The target is a DUF6984 domain-containing protein from Alistipes.

Target sequence (residues unprefixed below): MLDEYKKNIRKPNPEELRLIKFLVQKASLNMSEGWERSLTVSCLNDGGMGSMKLYMSLPPKEIISTIFVSECSFKDSDGIDVLASLYLDQDHEICEVDIWKADFSPLIRISSDISL

Starting antibody Fv (heavy chain H:, light chain L:, each numbered sequentially): VH: EVQLVESGGGLVQPGGSLRLSCAASGFLVRRDFMNWVRQAPGKGLEWVGEIALKVFPKTTHYAESVKGRFTISRDDSKNSLYLQMNSLKTEDTAVYYCARLRDRGHSRAYRELDGGPWGQGTTVTVSS VL: DIVMTQTPLSLSVTPGQPASISCKSSQSVLNGGGKMMLNWVLQKPGQSPQRLIYEASNRFSGVPDRFSGSGSGTDFTLKISRVEAEDVGVYYCMQTLTGVTFGQGTKLEIK

In silico complex, binder last:
């Protein structure tokens, strides 16, 4: 568990952070000031579609349950539709972004043109 | 608790119309592919049609046997799925199920928690 | 359309013995992410269908571990390691890559 944390956990890149901030804003979540500075992510093994676990503190807590709070869509560089969905854990903290590309192929990039 | 409940079946004459409903609880219909499947007496399962997630355009697809006669729709405020059946034929006699058949994501949280059900079915009899 | 062909169409098994059902697709059911979009459902007598297996080999929550799915490409198998009386019903394979197509069904009976 700790070894997996150290290998996979990192700061989100700018595209990822933009997407996470969009989803948080759309969900109207009350986040502490500067919350982004504490945010780390790890990629899920989803075939390269870009789904990620989100951590507001380390070490990661056990996730018991999740609740969907917001979603958005965009087109990937190859024109395939992509859906991103934000989840909270049992303590109402952000814990996962699920990214689904409609043909299940790897995500090329997170578009700056995001639709509601 | 994820649940699907179909209603609106009944006896109708050939050429008639009928509207089936599917009420969902425990998940949001607009976020999943939703399907109608039918089963004629003594026969196997036959896919009827599908409506895609709300966020995608061009959202419905139908089996050739019902194309042009059946229409799938969704009411987000009631979290419900509908099948409008027009120009009914005797071969449309079946139990009709709504179901969540296609998985749309690979996230463990989504897949492990959904459990995706079939409804209990509603019977349509097309007979003179 | 992808045609799904099941064999056998009927199967009679002594309780406690294994059972095996084959499903063949007319073309690959592999999606762009390398997953086989092949599923198994069971319809018990007088009931609506219920999910058993997704992505060829993964059991849905609550499905007993005596059920296992395998296969790749166009050839898939559902196995029941020890058939119990509650396993009676019709088993369908189902592809979800392009639309949805069911196999003909395999009726499992206890002898």
């Amino acid at each position: 568990m700790l070894d997996e944390y150290k290998k996979n956990i990192r700061k989100p890149n700018p595209e990822e952070l933009r997407l996470i901030k969009f989803l948080v804003q759309k969900a109207s979540l009350n986040m502490s000031e500067g919350w982004e500075r504490s945010l780390t992510v790890s990629c899920l093994n989803d075939g390269g579609m870009g789904s990620m676990k989100l951590y507001m503190s380390l070490p990661p807590k056990e996730i018991i349950s999740t609740i969907f709070v917001s979603e958005c869509s965009f087109k990937d560089s190859d024109g395939i539709d992509v859906l991103a969905s934000l989840y909270l854990d049992q303590d109402h903290e952000i814990c996962e972004v699920d990214i689904w590309k409609a043909d299940f192929s790897p995500l090329i990039r997170i578009s700056s043109d995001i639709s509601l | 608790e994820v649940q699907l409940v179909e209603s609106g079946g009944g006896l109708v004459q050939p050429g008639g119309s009928l509207r089936l409903s599917c009420a969902a609880s425990g998940f949001l219909v607009r976020r999943d592919f939703m399907n109608w499947v039918r089963q004629a007496p003594g026969k196997g399962l036959e896919w009827v049609g599908e409506i895609a997630l709300k966020v995608f355009p061009k959202t419905t697809h139908y089996a050739e046997s019902v194309k042009g006669r059946f229409t799938i729709s969704r009411d987000d405020s009631k979290n419900s799925l509908y099948l409008q059946m027009n120009s009914l034929k005797t071969e449309d006699t079946a139990v009709y199920y709504c179901a969540r058949l296609r998985d749309r994501g690979h996230s463990r949280a989504y897949r492990e928690l959904d459990g995706g059900p079939w409804g209990q079915g509603t019977t349509v009899t097309v007979s003179s | 359309d992808i045609v799904m062909t099941q064999t056998p169409l009927s199967l009679s098994v002594t309780p406690g013995q294994p059972a095996s059902i084959s499903c063949k697709s007319s073309q690959s059911v592999l999606n762009g992410g390398g997953k086989m979009m092949l599923n198994w459902v069971l319809q018990k007598p007088g009931q609506s269908p219920q999910r058993l297996i997704y992505e060829a080999s993964n059991r849905f929550s609550g499905v007993p571990d005596r059920f296992s799915g395998s296969g790749s490409g166009t050839d898939f198998t559902l196995k029941i390691s020890r058939v119990e009386a509650e396993d009676v019903g019709v088993y369908y394979c189902m592809q979800t890559l392009t639309g949805v197509t069911f196999g003909q069904g395999t009726k499992l009976e206890i002898k």

Nothing here was measured; every structure and every effect on binding is a prediction.

Q: In the starting design, our first parent, H:Leu53 in CDR-H2 rests against the target's Trp100. What happens on mutating H:leucine 53 to phenylalanine?

A: Predicted binding is weaker, so the parent stays. The model cannot place this variant with confidence, leaving no contacts to explain the loss.

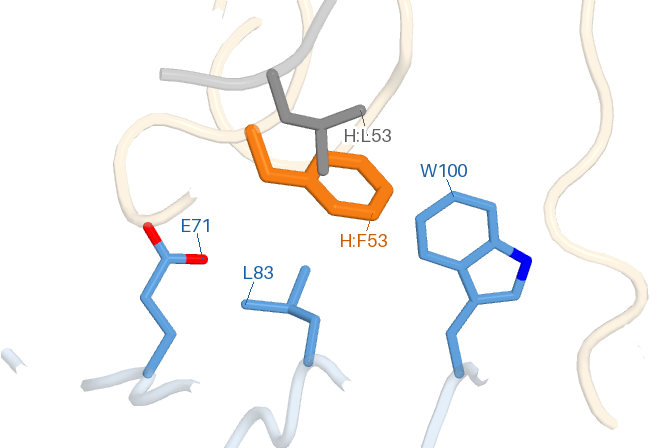
H:leucine 53 (gray) to phenylalanine (orange), with target residues Glu71, Leu83 and Trp100 in blue. Each close-up shows one of several predicted models, with close polar atoms joined by dashes; the discussion ignores those that don't recur across predictions.

Q: L:Lys35 in CDR-L1 has no lasting contact with the target. How does L:lysine 35 to phenylalanine fare?

A: It is predicted to bind better and becomes the parent. The ring lies against Asp46 and Gly47, while L:Met37 reaches Phe104 and H:Ser107 gains a hydrogen bond to Asp98. A flat ring probably settles on this target loop more readily than a flexible lysine.

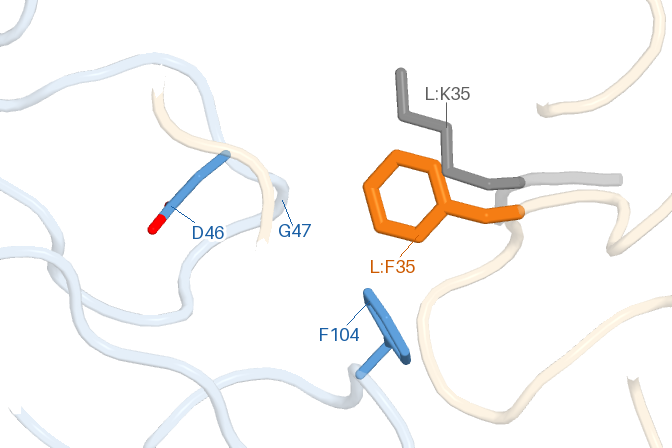
L:lysine 35 to phenylalanine, with the target's Asp46, Gly47 and Phe104.

Q: H:Arg108 in CDR-H3 sits near Lys53, another positive charge. What about H:arginine 108 to aspartate?

A: The mutation is computed to be favorable and is carried forward. Aspartate forms a salt bridge with Lys53 and a backbone hydrogen bond to Glu96. Turning repulsion into attraction seems to outweigh the cost of approaching Glu96's negative charge.

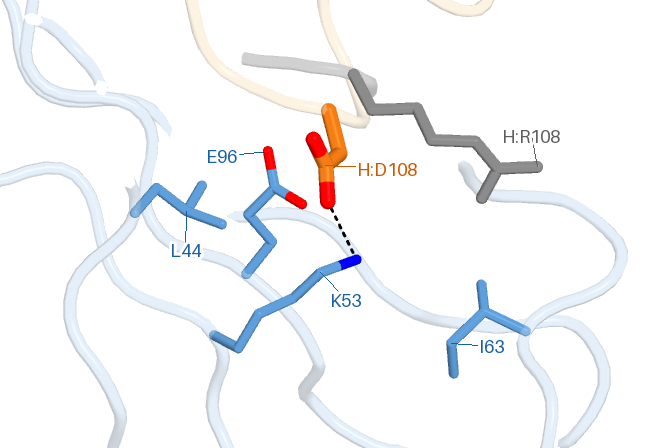
H:arginine 108 to aspartate, with the target's Leu44, Lys53, Ile63 and Glu96.

Q: H:Phe33 in CDR-H1 leans on Trp100. What does H:phenylalanine 33 to valine do?

A: Predicted binding is far weaker, and phenylalanine stays. Valine still touches Trp100, but L:Phe35 loses a contact with Phe104 and H:Glu112 a hydrogen bond to Thr66. The short, branched side chain may unsettle the surrounding loops.

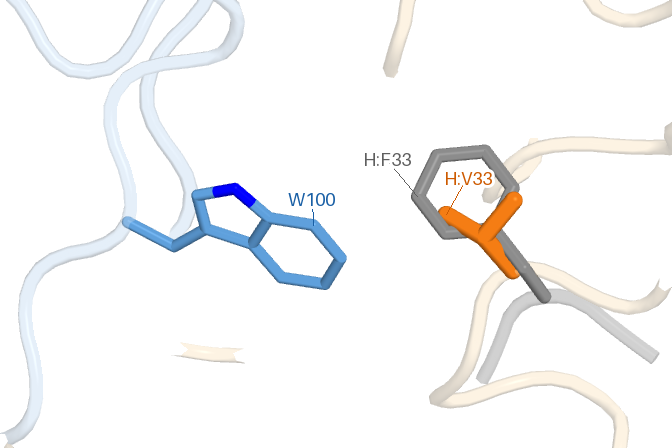
H:phenylalanine 33 to valine, with the target's Trp100.

Q: H:Ser107 in CDR-H3 hydrogen-bonds to Glu96 and Asp98. What follows from H:serine 107 to lysine?

A: By the model, this variant is much less likely to bind, and it is dropped. The antibody shifts, lysine finds no stable partner, and H:Asp108 loses its salt bridge. Despite its complementary charge, lysine is probably too long for the space serine occupies.

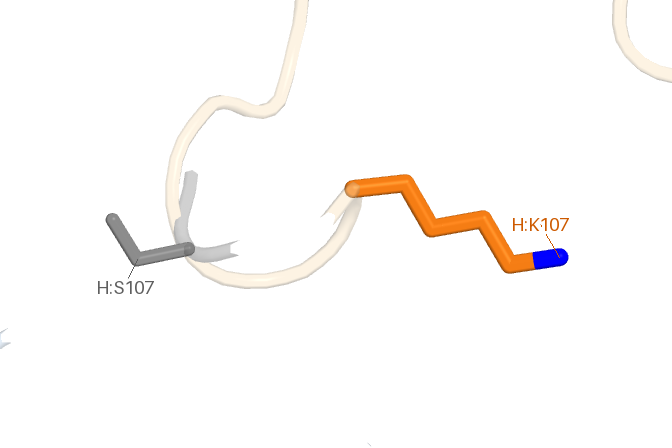
H:serine 107 to lysine, with the parent overlaid on the variant's pose.

Q: H:Val55 in CDR-H2 touches Leu83, and L:Gly32 in CDR-L1 shares a backbone hydrogen bond with Asp103. What if H:valine 55 to leucine is paired with L:glycine 32 to arginine?

A: The pair is predicted to improve binding, and both mutations enter the parent. Leucine lies along Glu71, Cys72 and Ser73, while arginine forms salt bridges with Asp78 and Asp103 and touches Ser105. Strand packing and charge pairing could each help, but this variant cannot separate them.

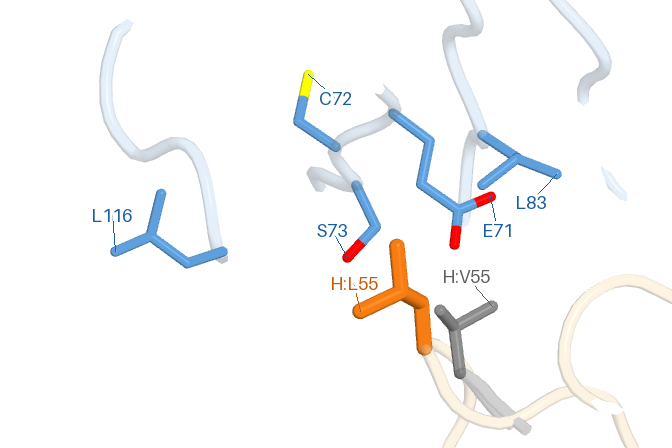
H:valine 55 to leucine, with the target's Glu71, Cys72, Ser73, Leu83 and Leu116.

Q: H:Leu55 now covers the strand from Glu71 to Ser73. How does H:leucine 55 to asparagine compare?

A: It is predicted to bind worse, so leucine remains. Asparagine leaves the strand and only grazes Leu116, suggesting that a smaller, polar group cannot replace leucine's packing.

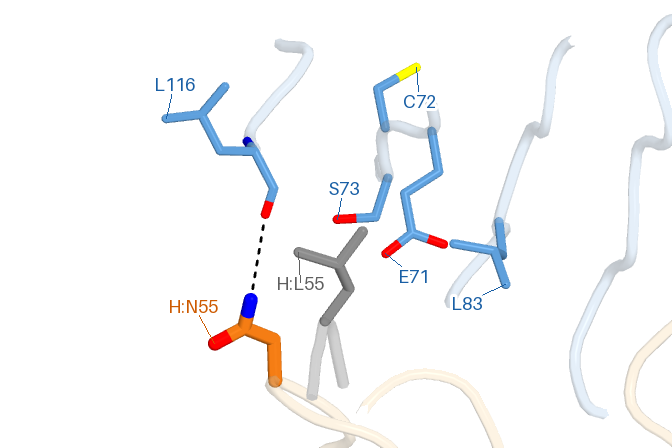
H:leucine 55 to asparagine, with the target's Glu71, Cys72, Ser73, Leu83 and Leu116.

Q: H:Glu112 in CDR-H3 hydrogen-bonds to Thr66. What is the effect of H:glutamate 112 to arginine?

A: Predicted binding is about the same, and the parent is kept. Arginine contacts Thr66 and Ile63, hydrogen-bonding to the latter's backbone, while H:Arg31 and H:Leu55 give up some contacts. Gains and losses may cancel.

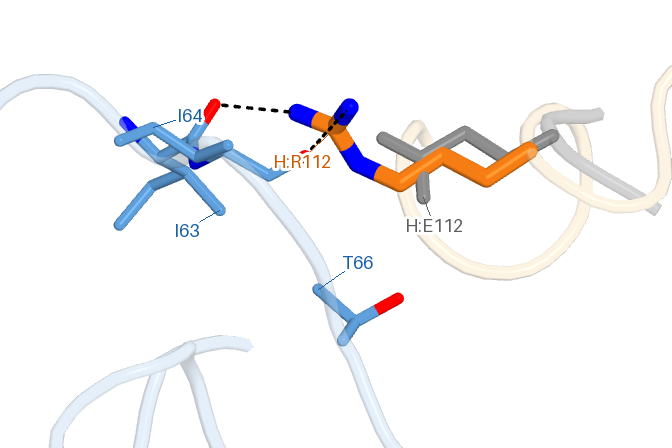
H:glutamate 112 to arginine, with the target's Ile63, Ile64 and Thr66.

Q: H:Phe56 in CDR-H2 sits against Asp81, Trp100 and Ala102. What comes of H:phenylalanine 56 to methionine?

A: The mutation is computed to be roughly neutral and is not adopted. Methionine keeps only the Trp100 contact, which may be the one that matters most here.

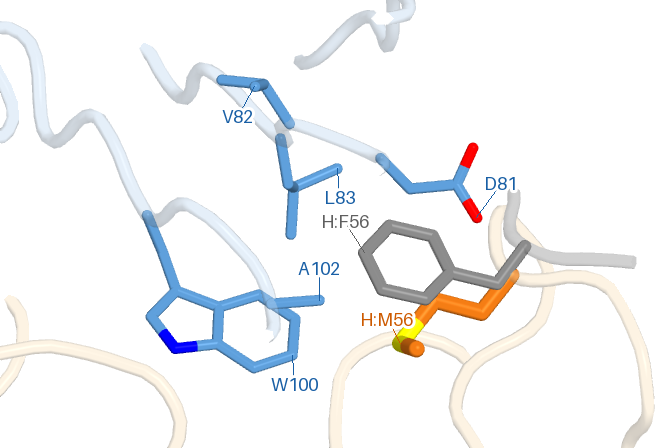
H:phenylalanine 56 to methionine, with the target's Asp81, Val82, Leu83, Trp100 and Ala102.

Q: In the current parent, H:Leu53 touches both Leu83 and Trp100. What about H:leucine 53 to tyrosine?

A: This is predicted to impair binding severely, so leucine stays. Tyrosine touches the same residues, and the contacts do little to explain so large a drop. Given the earlier phenylalanine result, an aromatic ring may be the wrong shape here.

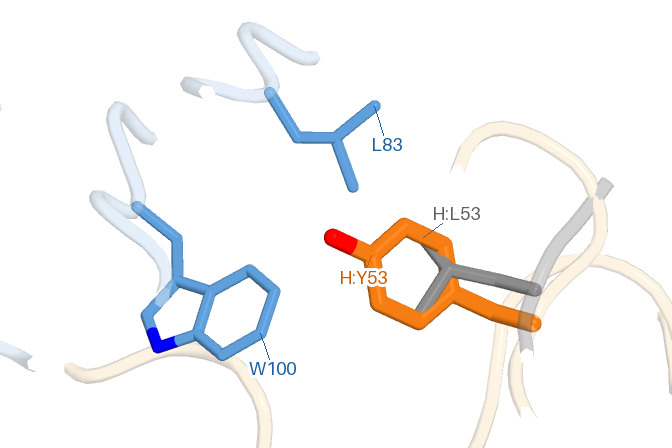
H:leucine 53 to tyrosine, with the target's Leu83 and Trp100.

Q: H:Pro57 in CDR-H2 just brushes Asp81. How does H:proline 57 to serine turn out?

A: The model rates it less likely to bind, and it is set aside. Serine makes no consistent contact, and H:Arg31 loses its packing against Glu71. Proline restricts the backbone, so its job may be to hold the loop's shape.

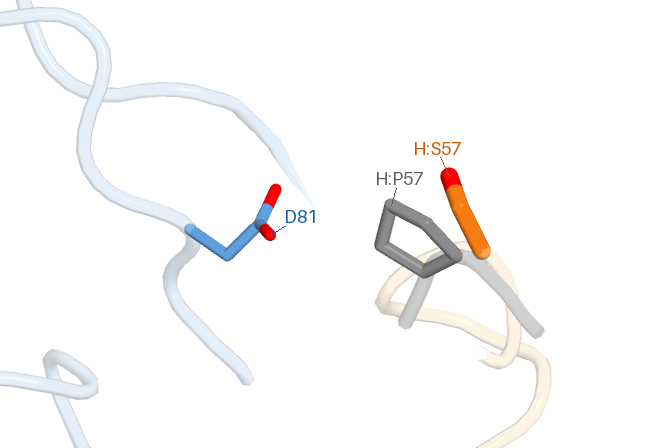
H:proline 57 to serine, with the target's Asp81.

Q: H:Phe33 still rests on Trp100. What happens with H:phenylalanine 33 to methionine?

A: Predicted binding is essentially unchanged, and the parent stands. Methionine has no firm hold on the target, though H:Phe56 picks up Ser73 and Val82. Since valine keeps the Trp100 contact and fares much worse, fit within the antibody may matter more than that contact.

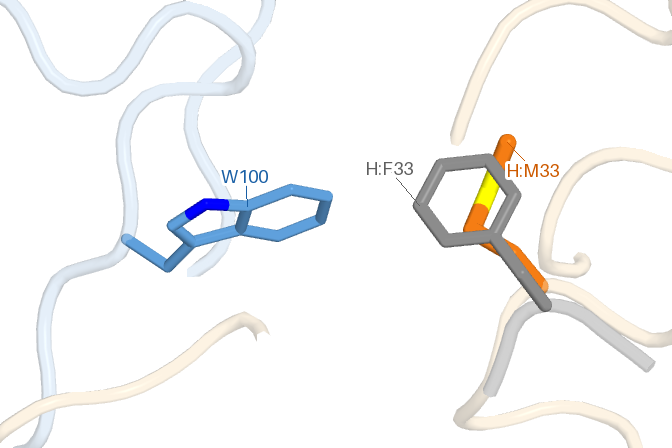
H:phenylalanine 33 to methionine, with the target's Trp100.

Q: H:Arg30 in CDR-H1 makes glancing contact with Phe68 and Glu71. What does H:arginine 30 to serine change?

A: By the model, the variant is about as likely to bind, and it is not taken forward. Serine does not engage the target, and H:Arg31 loses hydrogen bonds to Ser85 and Tyr87. H:Arg30 appears to contribute little.

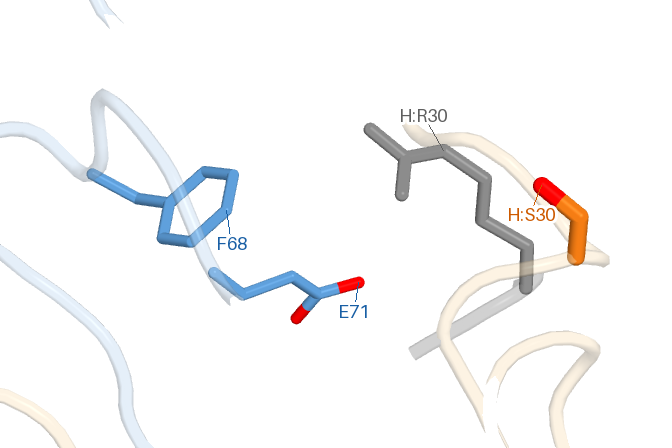
H:arginine 30 to serine, with the target's Phe68 and Glu71.

Q: H:Leu53 contacts Leu83 and Trp100, while H:Leu55 contacts Glu71, Cys72 and Ser73. What if H:leucine 53 to phenylalanine comes with H:leucine 55 to tyrosine?

A: The combination is computed to be unfavorable, and both leucines stay. Tyrosine keeps the strand contacts and adds Leu83, Leu116 and a hydrogen bond to Lys26, but phenylalanine loses Trp100, and H:Lys54 comes near the like-charged Lys26. Earlier variants cast suspicion on H:Phe53, though tyrosine's own effect is unknown.

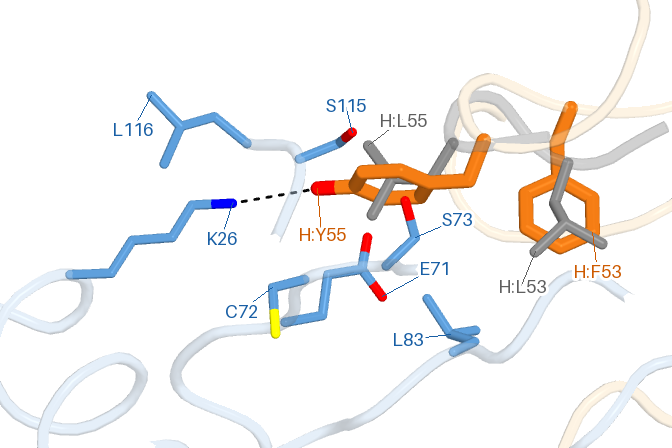
H:leucine 53 to phenylalanine and H:leucine 55 to tyrosine, with target residues including Lys26, Glu71, Leu83 and Leu116.

Q: H:Phe33 touches Trp100, and H:Ser107 hydrogen-bonds to Glu96 and Asp98. How do H:phenylalanine 33 to methionine and H:serine 107 to tyrosine fare together?

A: The variant is predicted to bind far worse and is discarded. The antibody moves: tyrosine makes a backbone hydrogen bond with Asn45, methionine meets Trp100 and Phe104, and H:Arg31 swaps its salt bridge from Glu71 to Glu96. Methionine alone is neutral, so the likely cause is tyrosine, too bulky just as lysine seems to be.

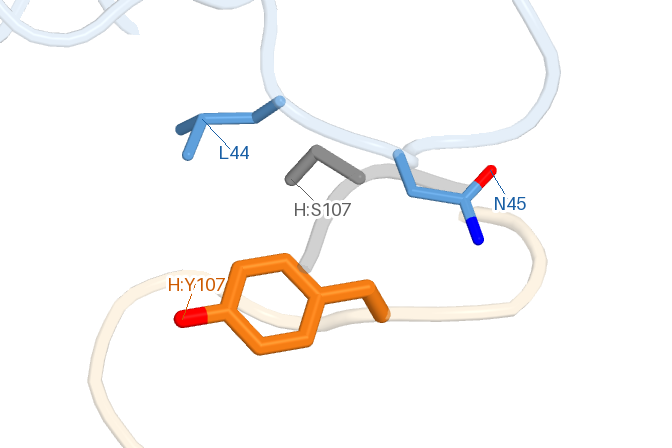
H:serine 107 to tyrosine, with the target's Leu44 and Asn45 and the parent overlaid on the variant's pose.

The best design combines L:lysine 35 to phenylalanine, H:arginine 108 to aspartate, H:valine 55 to leucine and L:glycine 32 to arginine. Its predicted binding is far stronger than the starting design's, with moderate confidence in the modelled interface.

Final sequence: VH: EVQLVESGGGLVQPGGSLRLSCAASGFLVRRDFMNWVRQAPGKGLEWVGEIALKLFPKTTHYAESVKGRFTISRDDSKNSLYLQMNSLKTEDTAVYYCARLRDRGHSDAYRELDGGPWGQGTTVTVSS VL: DIVMTQTPLSLSVTPGQPASISCKSSQSVLNRGGFMMLNWVLQKPGQSPQRLIYEASNRFSGVPDRFSGSGSGTDFTLKISRVEAEDVGVYYCMQTLTGVTFGQGTKLEIK

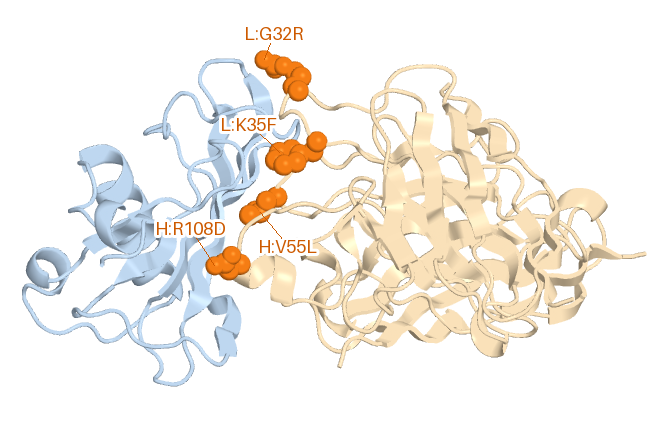
The final complex, with the target pale blue, the antibody pale orange and the mutated side chains as orange spheres.

So what does this target want? The predictions favor a CDR-H3 that matches its charged strands: a small hydrogen-bonding residue, H:Ser107, at Glu96 and Asp98, and an acid, H:Asp108, facing Lys53. H:Arg104 and H:Arg31 add salt bridges to Asp98 and Glu71 respectively, though neither is varied here.

Around Leu83 and Trp100, the predictions favor nonpolar packing, with aliphatic leucine at H:53 and either phenylalanine or methionine at H:33 and H:56. Nearby, they prefer leucine at H:55 along the Glu71 strand and proline at H:57. In the light chain, they favor aromatic L:Phe35, which ends up against Phe104. L:Arg32 complements Asp78 and Asp103, although its benefit is seen only alongside H:Leu55.

The mutations to avoid, by the model, are large side chains at H:107, aromatic rings at H:53, valine at H:33, asparagine at H:55 and serine at H:57. H:30 and H:112 look more forgiving.